Nanobody variants against a bacterial EfeO-type cupredoxin-like domain-containing protein

Target sequence: MNRFAAAVFFLVTGFAGAAAAETYTLTIKDHKFDPAELKIPAEKAATLVVKNLDATPEEFESKPLRIEKVVPANSEATFQLRALKPGRYKFFGEFHEDSAKGEVIVE

Starting nanobody: EVQLVESGGGLVQPGGSLTLSCAASGSSIINSNMAWYRQAPGKKRELVAGIPYTGKHVYMDSVKGRFTISRDNAKNSVYLQMNSLRAEDTAVYYCTAHDKRLPMTPGNKYWGQGTLVTVSS

The predicted pose of the binder on its target:
Amino acid sequence: MNRFAAAVFFLVTGFAGAAAAETYTLTIKDHKFDPAELKIPAEKAATLVVKNLDATPEEFESKPLRIEKVVPANSEATFQLRALKPGRYKFFGEFHEDSAKGEVIVE
Amino acid sequence: EVQLVESGGGLVQPGGSLTLSCAASGSSIINSNMAWYRQAPGKKRELVAGIPYTGKHVYMDSVKGRFTISRDNAKNSVYLQMNSLRAEDTAVYYCTAHDKRLPMTPGNKYWGQGTLVTVSS
């Protein structure tokens, strides 16, 4: 899967740059998100990858992003974000909410 | 408001077993994510096991296969069966409840007072 997902997906759509959603990564370590503020462009679909580097599961949750999903220990989950209006979209880790929190900044 | 009271902690030998209980009062836990956390001296509080009101039970890696979380909504209670206990399991164990119908804010998660588990070699 070298040119992997992108090659298969983009051949179907026909436009490598225009058809591909930009990928953004959040990392969970020590029960904190990095970055705590993730900037993405408004009105564009995006792919969000949440990587959990901790040995405990976390529940990535955001009502404004319509996401509520457990990310197991030492694993990752991928989410497709719809085109979003400008704003701040809070998220948190349900299991460590006092430290695992942040926002997607859409501008 | 919900109140959570943990019980069942104590001193146990390595390889032994304990069952922790968490009795809830004041409100039903049927719509709540329930979880057990632990905190060892000088360490960060960490999730041990979670039982969402919907979805699958979750465990930290080091307790998988040894610990089992369960809930009994009719008794308004949550349990943590701990088998094959090790010295590193020594901690204060806390039960938590979060009613998923309420906004996710720090004040909408309730904590018990904790019950001490000591695994002595």

The site on this cupredoxin-like protein pairs an acidic patch (Glu59, Glu61, Glu68, Glu94, Glu97) with nonpolar side chains (Pro57, Val70, Phe92, Phe95). Numbering runs sequentially along each chain, without an antibody scheme. All structures and outcomes here come from computation, not measurement. Each candidate is one nanobody edit, compared with the parent sequence, meaning the best design so far.

Q: In CDR3, Met104 rests against target Phe92, Glu94 and Glu97. What does Met104Lys do?

A: Predicted binding is about the same. Lys104 touches target Glu94 and forms a salt bridge with Glu61, but binder Lys100 loses its bridges to both, and binder His98 loses its hydrogen bond. The gains and losses may cancel.

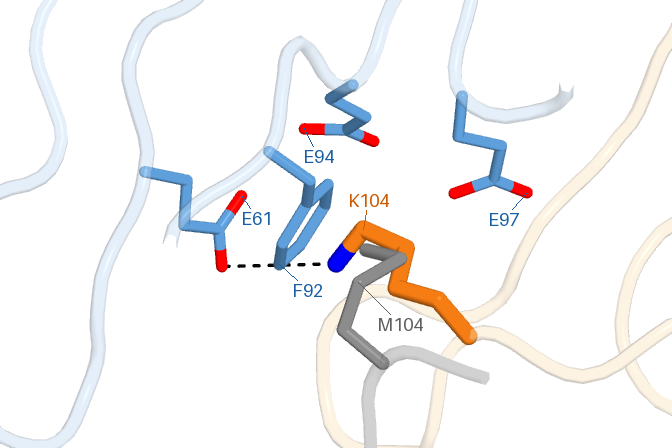
Met104Lys, with the old side chain gray, the new one orange, and target Glu61, Phe92, Glu94 and Glu97 blue. The close-ups each come from a single predicted structure, whose polar contacts are dashed; the text counts only contacts that most of the models share.

Q: Pro106 in CDR3 has no steady contact with the target. How does Pro106Asn fare?

A: It leaves predicted binding essentially unchanged. Asn106 finds no lasting partner either, which may be why, although binder Lys44 and Glu46 gain contacts.

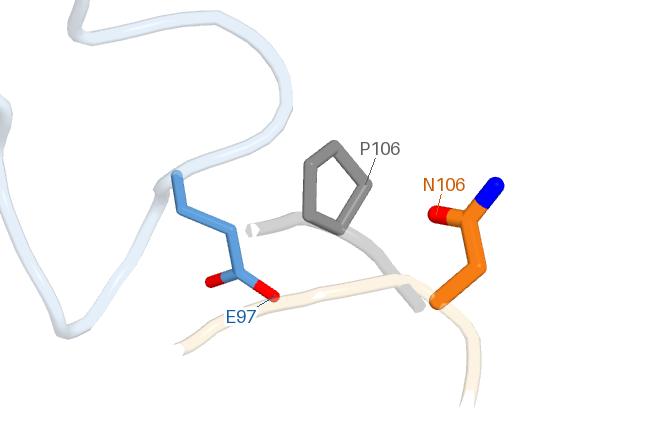
Pro106Asn near target Glu97.

Q: Lys109 in CDR3 hydrogen-bonds to the backbone of target Glu94 and lies against Glu97. What follows from Lys109Asn?

A: The edit is predicted to weaken binding. The complex cannot be modelled reliably, so its contacts are unknown. A short, neutral amide plausibly suits this acidic surface less well.

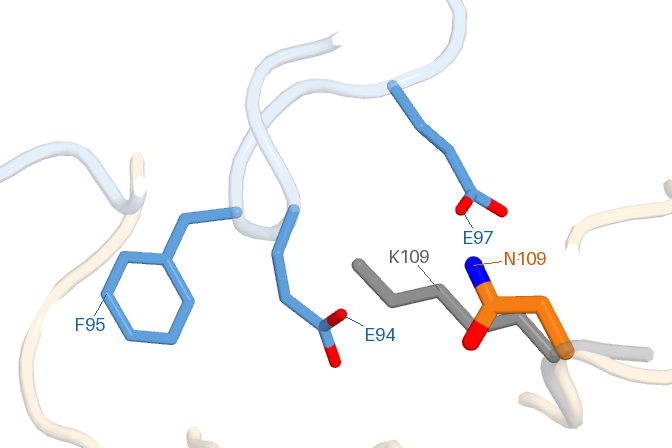
Lys109Asn laid onto the parent's pose, with target Glu94, Phe95 and Glu97.

Q: What if Lys109Glu replaces that same lysine beside target Glu94 and Glu97?

A: Weaker binding is predicted, again without a trustworthy pose. Repulsion between the new carboxylate and the target's glutamates is a reasonable guess.

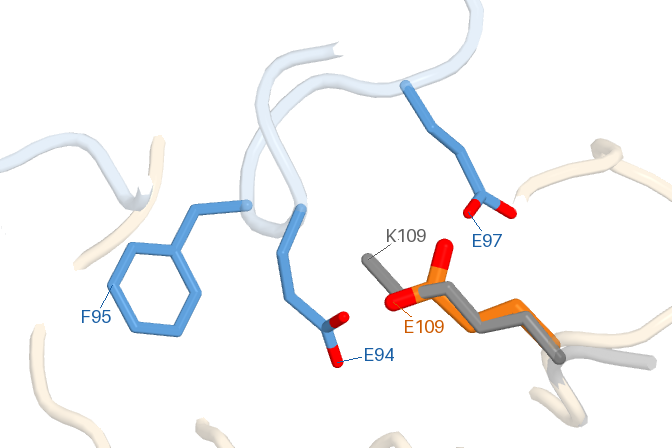
Lys109Glu laid onto the parent's pose, with target Glu94, Phe95 and Glu97.

Q: His98 in CDR3 hydrogen-bonds to target Glu94. What is the effect of His98Arg?

A: It is predicted to strengthen binding, and this candidate becomes the parent sequence. Arg98 forms salt bridges with target Glu94 and Glu97, probably because it is longer than histidine and reliably positive.

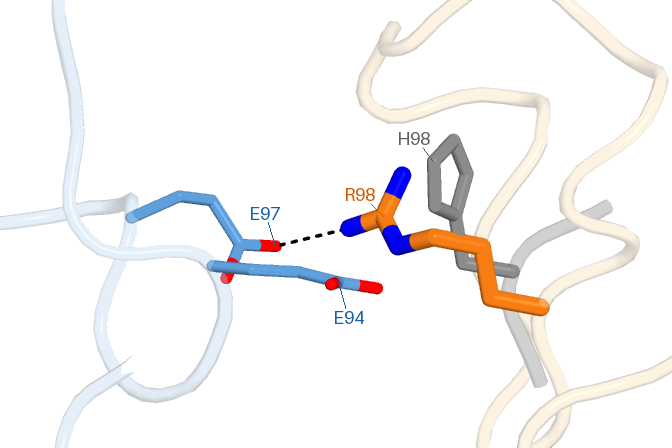
His98Arg with target Glu94 and Glu97.

Q: Binder Met104 now touches target Phe92 and Glu94. How does Met104Pro compare?

A: There is little change in predicted binding. Pro104 keeps only the contact with target Phe92, and binder Leu47 loses its backbone hydrogen bond to target His96. Methionine seems to offer little advantage in this arrangement.

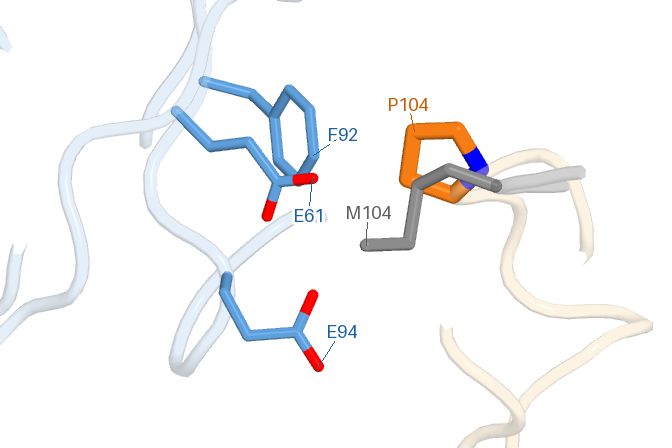
Met104Pro with target Glu61, Phe92 and Glu94.

Q: Val58 in CDR2 sits against target Pro57 and Phe95. What does Val58Tyr bring?

A: Predicted binding holds level, and valine stays. The ring keeps both contacts and reaches target Val70, while several CDR3 contacts rearrange. The position appears to have room for a larger side chain without rewarding it.

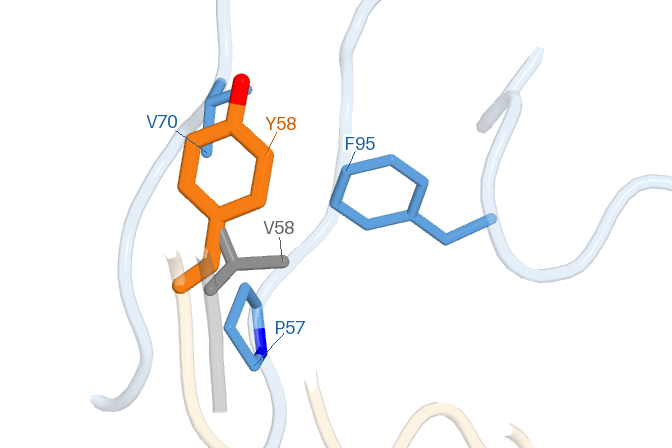
Val58Tyr with target Pro57, Val70 and Phe95.

Q: Binder Lys109 now makes a salt bridge with target Glu97. What happens with Lys109Gly?

A: Binding is predicted to weaken. Gly109 holds no steady contact, and binder Arg98 loses its bridge to target Glu94, though other contacts appear. All three replacements remove a positive charge, suggesting that charge matters here.

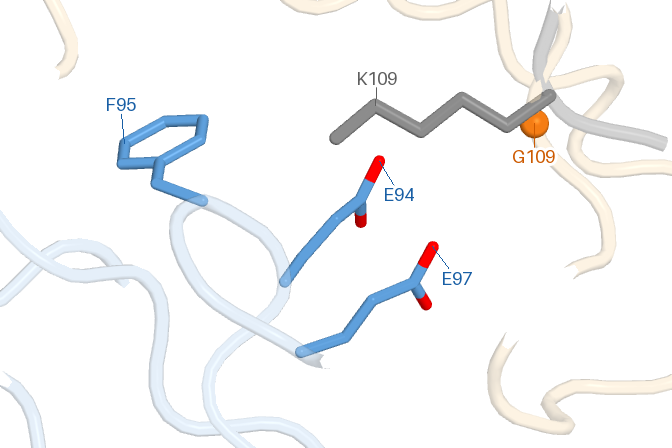
Lys109Gly with target Glu94, Phe95 and Glu97.

Q: Binder Arg98 pairs with target Glu94 and Glu97. What does Arg98Lys do?

A: It is predicted to strengthen binding greatly and is carried forward. Lys98 keeps the bridge to target Glu97 and lies against Glu94. Binder Asn33 gains a hydrogen bond to target Glu59, and binder Met104 trades target Phe92 and Glu94 for Ser62 and Lys63. With charge unchanged, the slimmer side chain may let CDR3 settle more favorably.

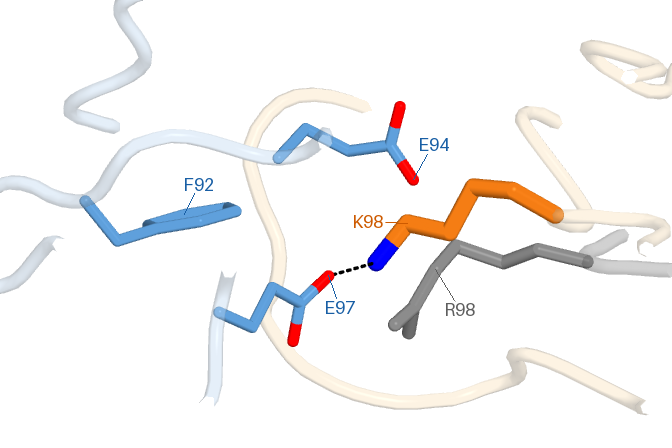
Arg98Lys with target Phe92, Glu94 and Glu97.

Q: In this parent sequence, Met104 contacts target Ser62, Lys63, Arg66, Ile67 and Glu68. How does Met104Pro fare here?

A: This time the edit is predicted to weaken binding. Pro104 touches only target Lys63. Methionine now has more packing to lose, which likely explains why a previously neutral edit carries a cost.

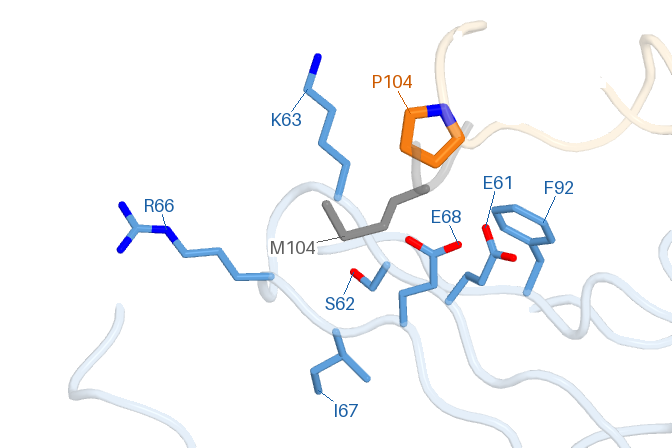
Met104Pro with target Glu61, Ser62, Lys63, Arg66, Ile67, Glu68 and Phe92.

Q: Pro103 in CDR3 grazes target Lys63 and Glu68. What comes of Pro103Trp?

A: The prediction is weaker binding. The large indole finds no steady partner, and proline's rigidity may have been helping to shape the loop.

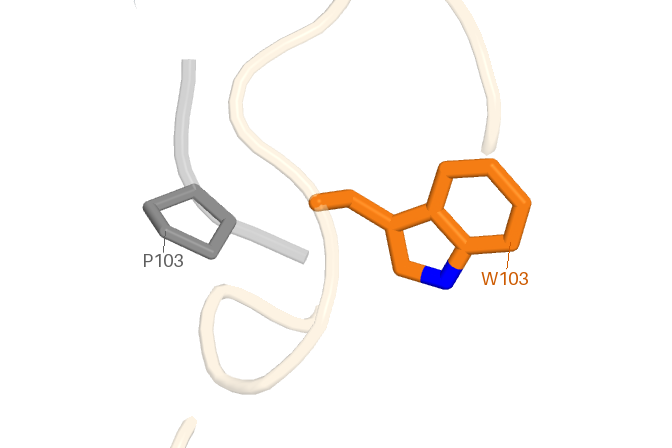
Pro103Trp, with the parent laid onto the new pose and no target residue close enough to draw.

Q: The backbone of Gly107 in CDR3 hydrogen-bonds to target Glu97. What about Gly107Tyr?

A: Binding is predicted to weaken sharply. The hydrogen bond disappears, binder Met104 loses target Glu68, and binder Pro106 leaves target Phe92. The loop may depend on glycine's small size or backbone freedom.

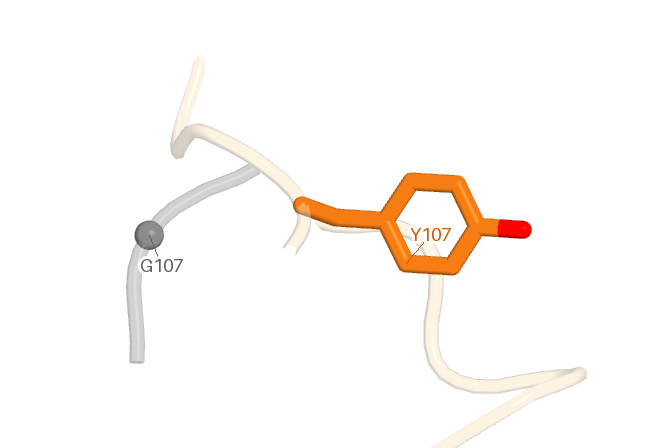
Gly107Tyr, with the parent laid onto the new pose and no target residue within drawing range.

Q: Binder Met104 lies along target Ser62, Lys63 and Arg66 through Glu68. What does Met104Asp do?

A: Much weaker binding is predicted. Asp104 touches target Phe92 but sits near the like charge of Glu61, and binder Asn33 and Lys100 both lose target Glu59. Repulsion probably compounds the lost packing.

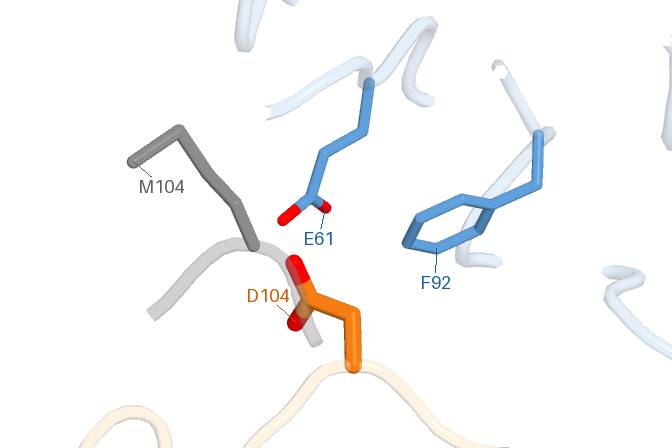
Met104Asp, with the parent laid onto the new pose, beside target Glu61 and Phe92.

Q: Starting from the same methionine contacts, how does Met104Gly compare?

A: It is predicted to weaken binding. Gly104 merely brushes target Glu61, Lys63 and Phe92, consistent with the methionine side chain doing useful work in this parent sequence.

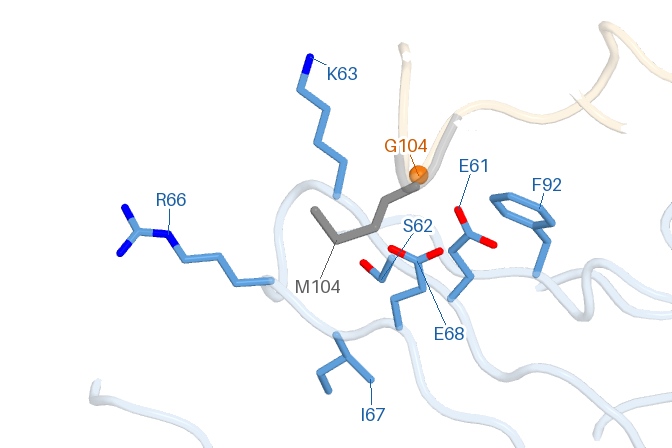
Met104Gly with target Glu61, Ser62, Lys63, Arg66, Ile67, Glu68 and Phe92.

Q: Binder Pro103 makes only light contact with target Lys63 and Glu68. How does Pro103Tyr fare?

A: The edit is predicted to weaken binding. Tyr103 just grazes target Glu61, and binder Met104 loses target Ser62. As with tryptophan, the ring adds no firm contact, so proline's value probably lies in shaping the loop.

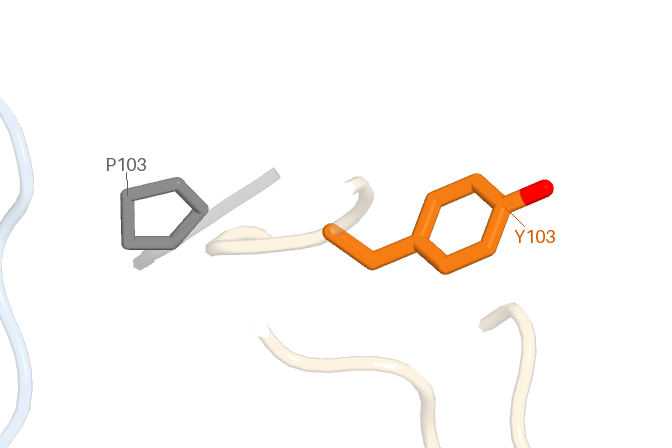
Pro103Tyr, with the parent laid onto the new pose and no target residue near enough to show.

Q: Binder Met104 rests on target Ser62, Lys63 and Arg66 through Glu68. What follows from Met104His?

A: Predicted binding weakens. His104 only skims target Phe92, and binder Asn33 loses target Glu59, despite gains elsewhere. A rigid, polar ring presumably follows this surface less well than a flexible chain.

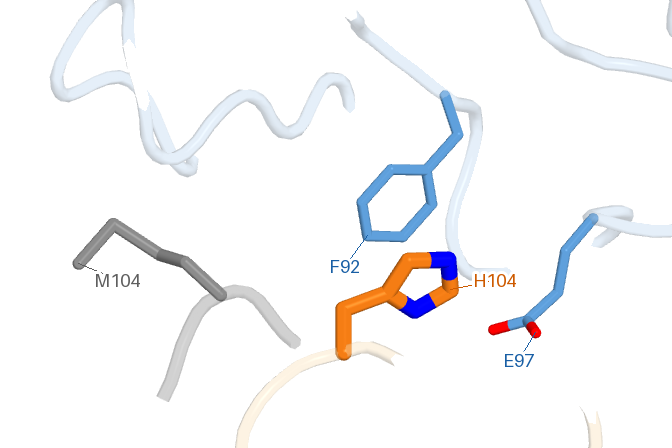
Met104His, with the parent laid onto the new pose, near target Phe92 and Glu97.

Q: Lys100 in CDR3 forms salt bridges with target Glu59, Glu61 and Glu68. What does Lys100Arg do?

A: Although the charge is kept, the edit is predicted to weaken binding. Arg100 holds no lasting contact, binder Asn33 loses target Glu59, and binder Met104 loses target Ser62, while a few contacts appear elsewhere. The broad guanidinium group may fit among these glutamates less well than lysine's compact tip.

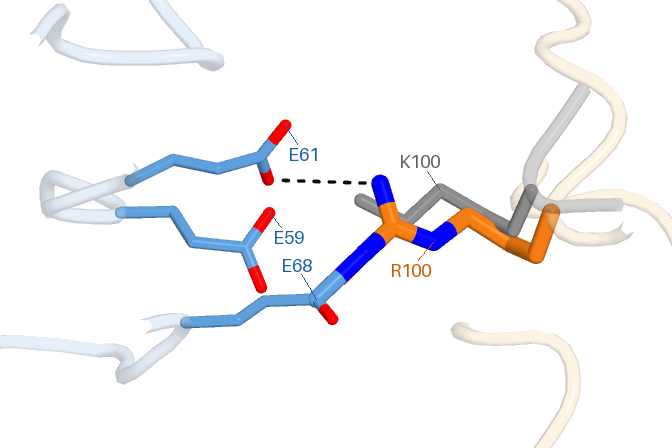
Lys100Arg with target Glu59, Glu61 and Glu68.

Q: Pro52 in CDR2 lightly brushes target Val70. What is the effect of Pro52Leu?

A: It is predicted to strengthen binding, and the edit is kept. Leu52 settles against target Phe95. Binder Leu47 regains its backbone hydrogen bond to target His96, binder Val58 reaches target Val70, and binder Lys100 adds a bridge to target Glu94. The longer nonpolar side chain likely fills out the packing around the phenylalanine ring.

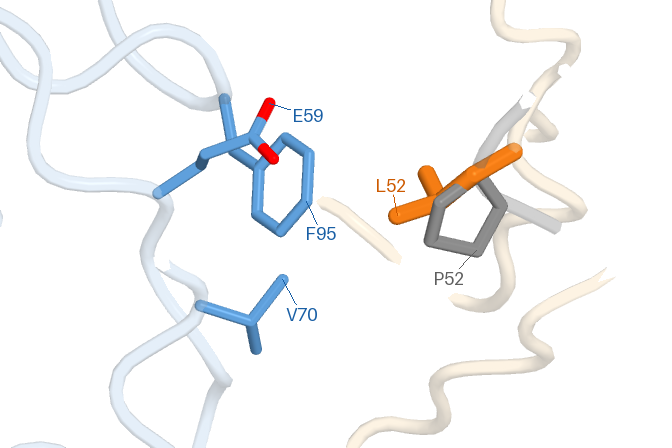
Pro52Leu with target Glu59, Val70 and Phe95.

The best design overall carries Pro52Leu + His98Lys relative to the starting nanobody. It is predicted to bind far more strongly than the start, and its interface is modelled with confidence.

Final nanobody: EVQLVESGGGLVQPGGSLTLSCAASGSSIINSNMAWYRQAPGKKRELVAGILYTGKHVYMDSVKGRFTISRDNAKNSVYLQMNSLRAEDTAVYYCTAKDKRLPMTPGNKYWGQGTLVTVSS

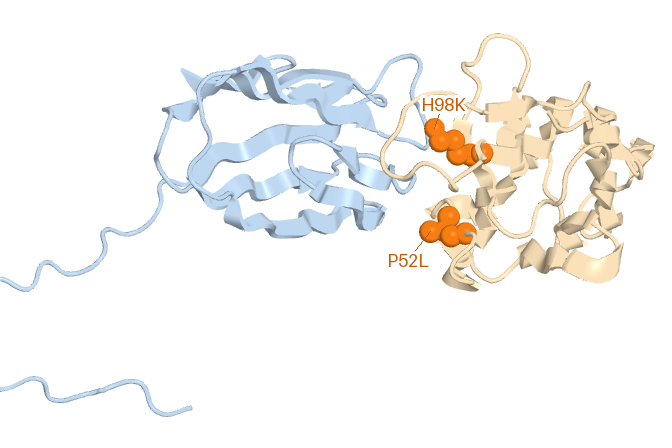
The whole final complex, with the target pale blue, the binder pale orange, and the changed side chains, Leu52 and Lys98, as orange spheres.

Against the acidic patch, the predictions favor lysines at binder positions 98, 100 and 109. Shape appears to matter as well as charge, since lysine outranks arginine at both 98 and 100. Binder Asn33 adds hydrogen bonds to target Glu59 and Glu94. Around target Phe95, the predictions favor nonpolar packing, supplied by binder Tyr37, Leu47, Leu52 and Val58. Leucine is preferred to proline at 52, tyrosine is tolerated at 58, and positions 33, 37 and 47 are untested.

With Lys98 in place, the predictions also favor keeping the binder's CDR3 loop as it is: proline at 103, a flexible nonpolar methionine at 104, and glycine at 107. The edits they disfavor are acidic side chains at 104 or 109, loss of the positive charge at 109, small or cyclic replacements for Met104, and bulky aromatic rings at 103 or 107.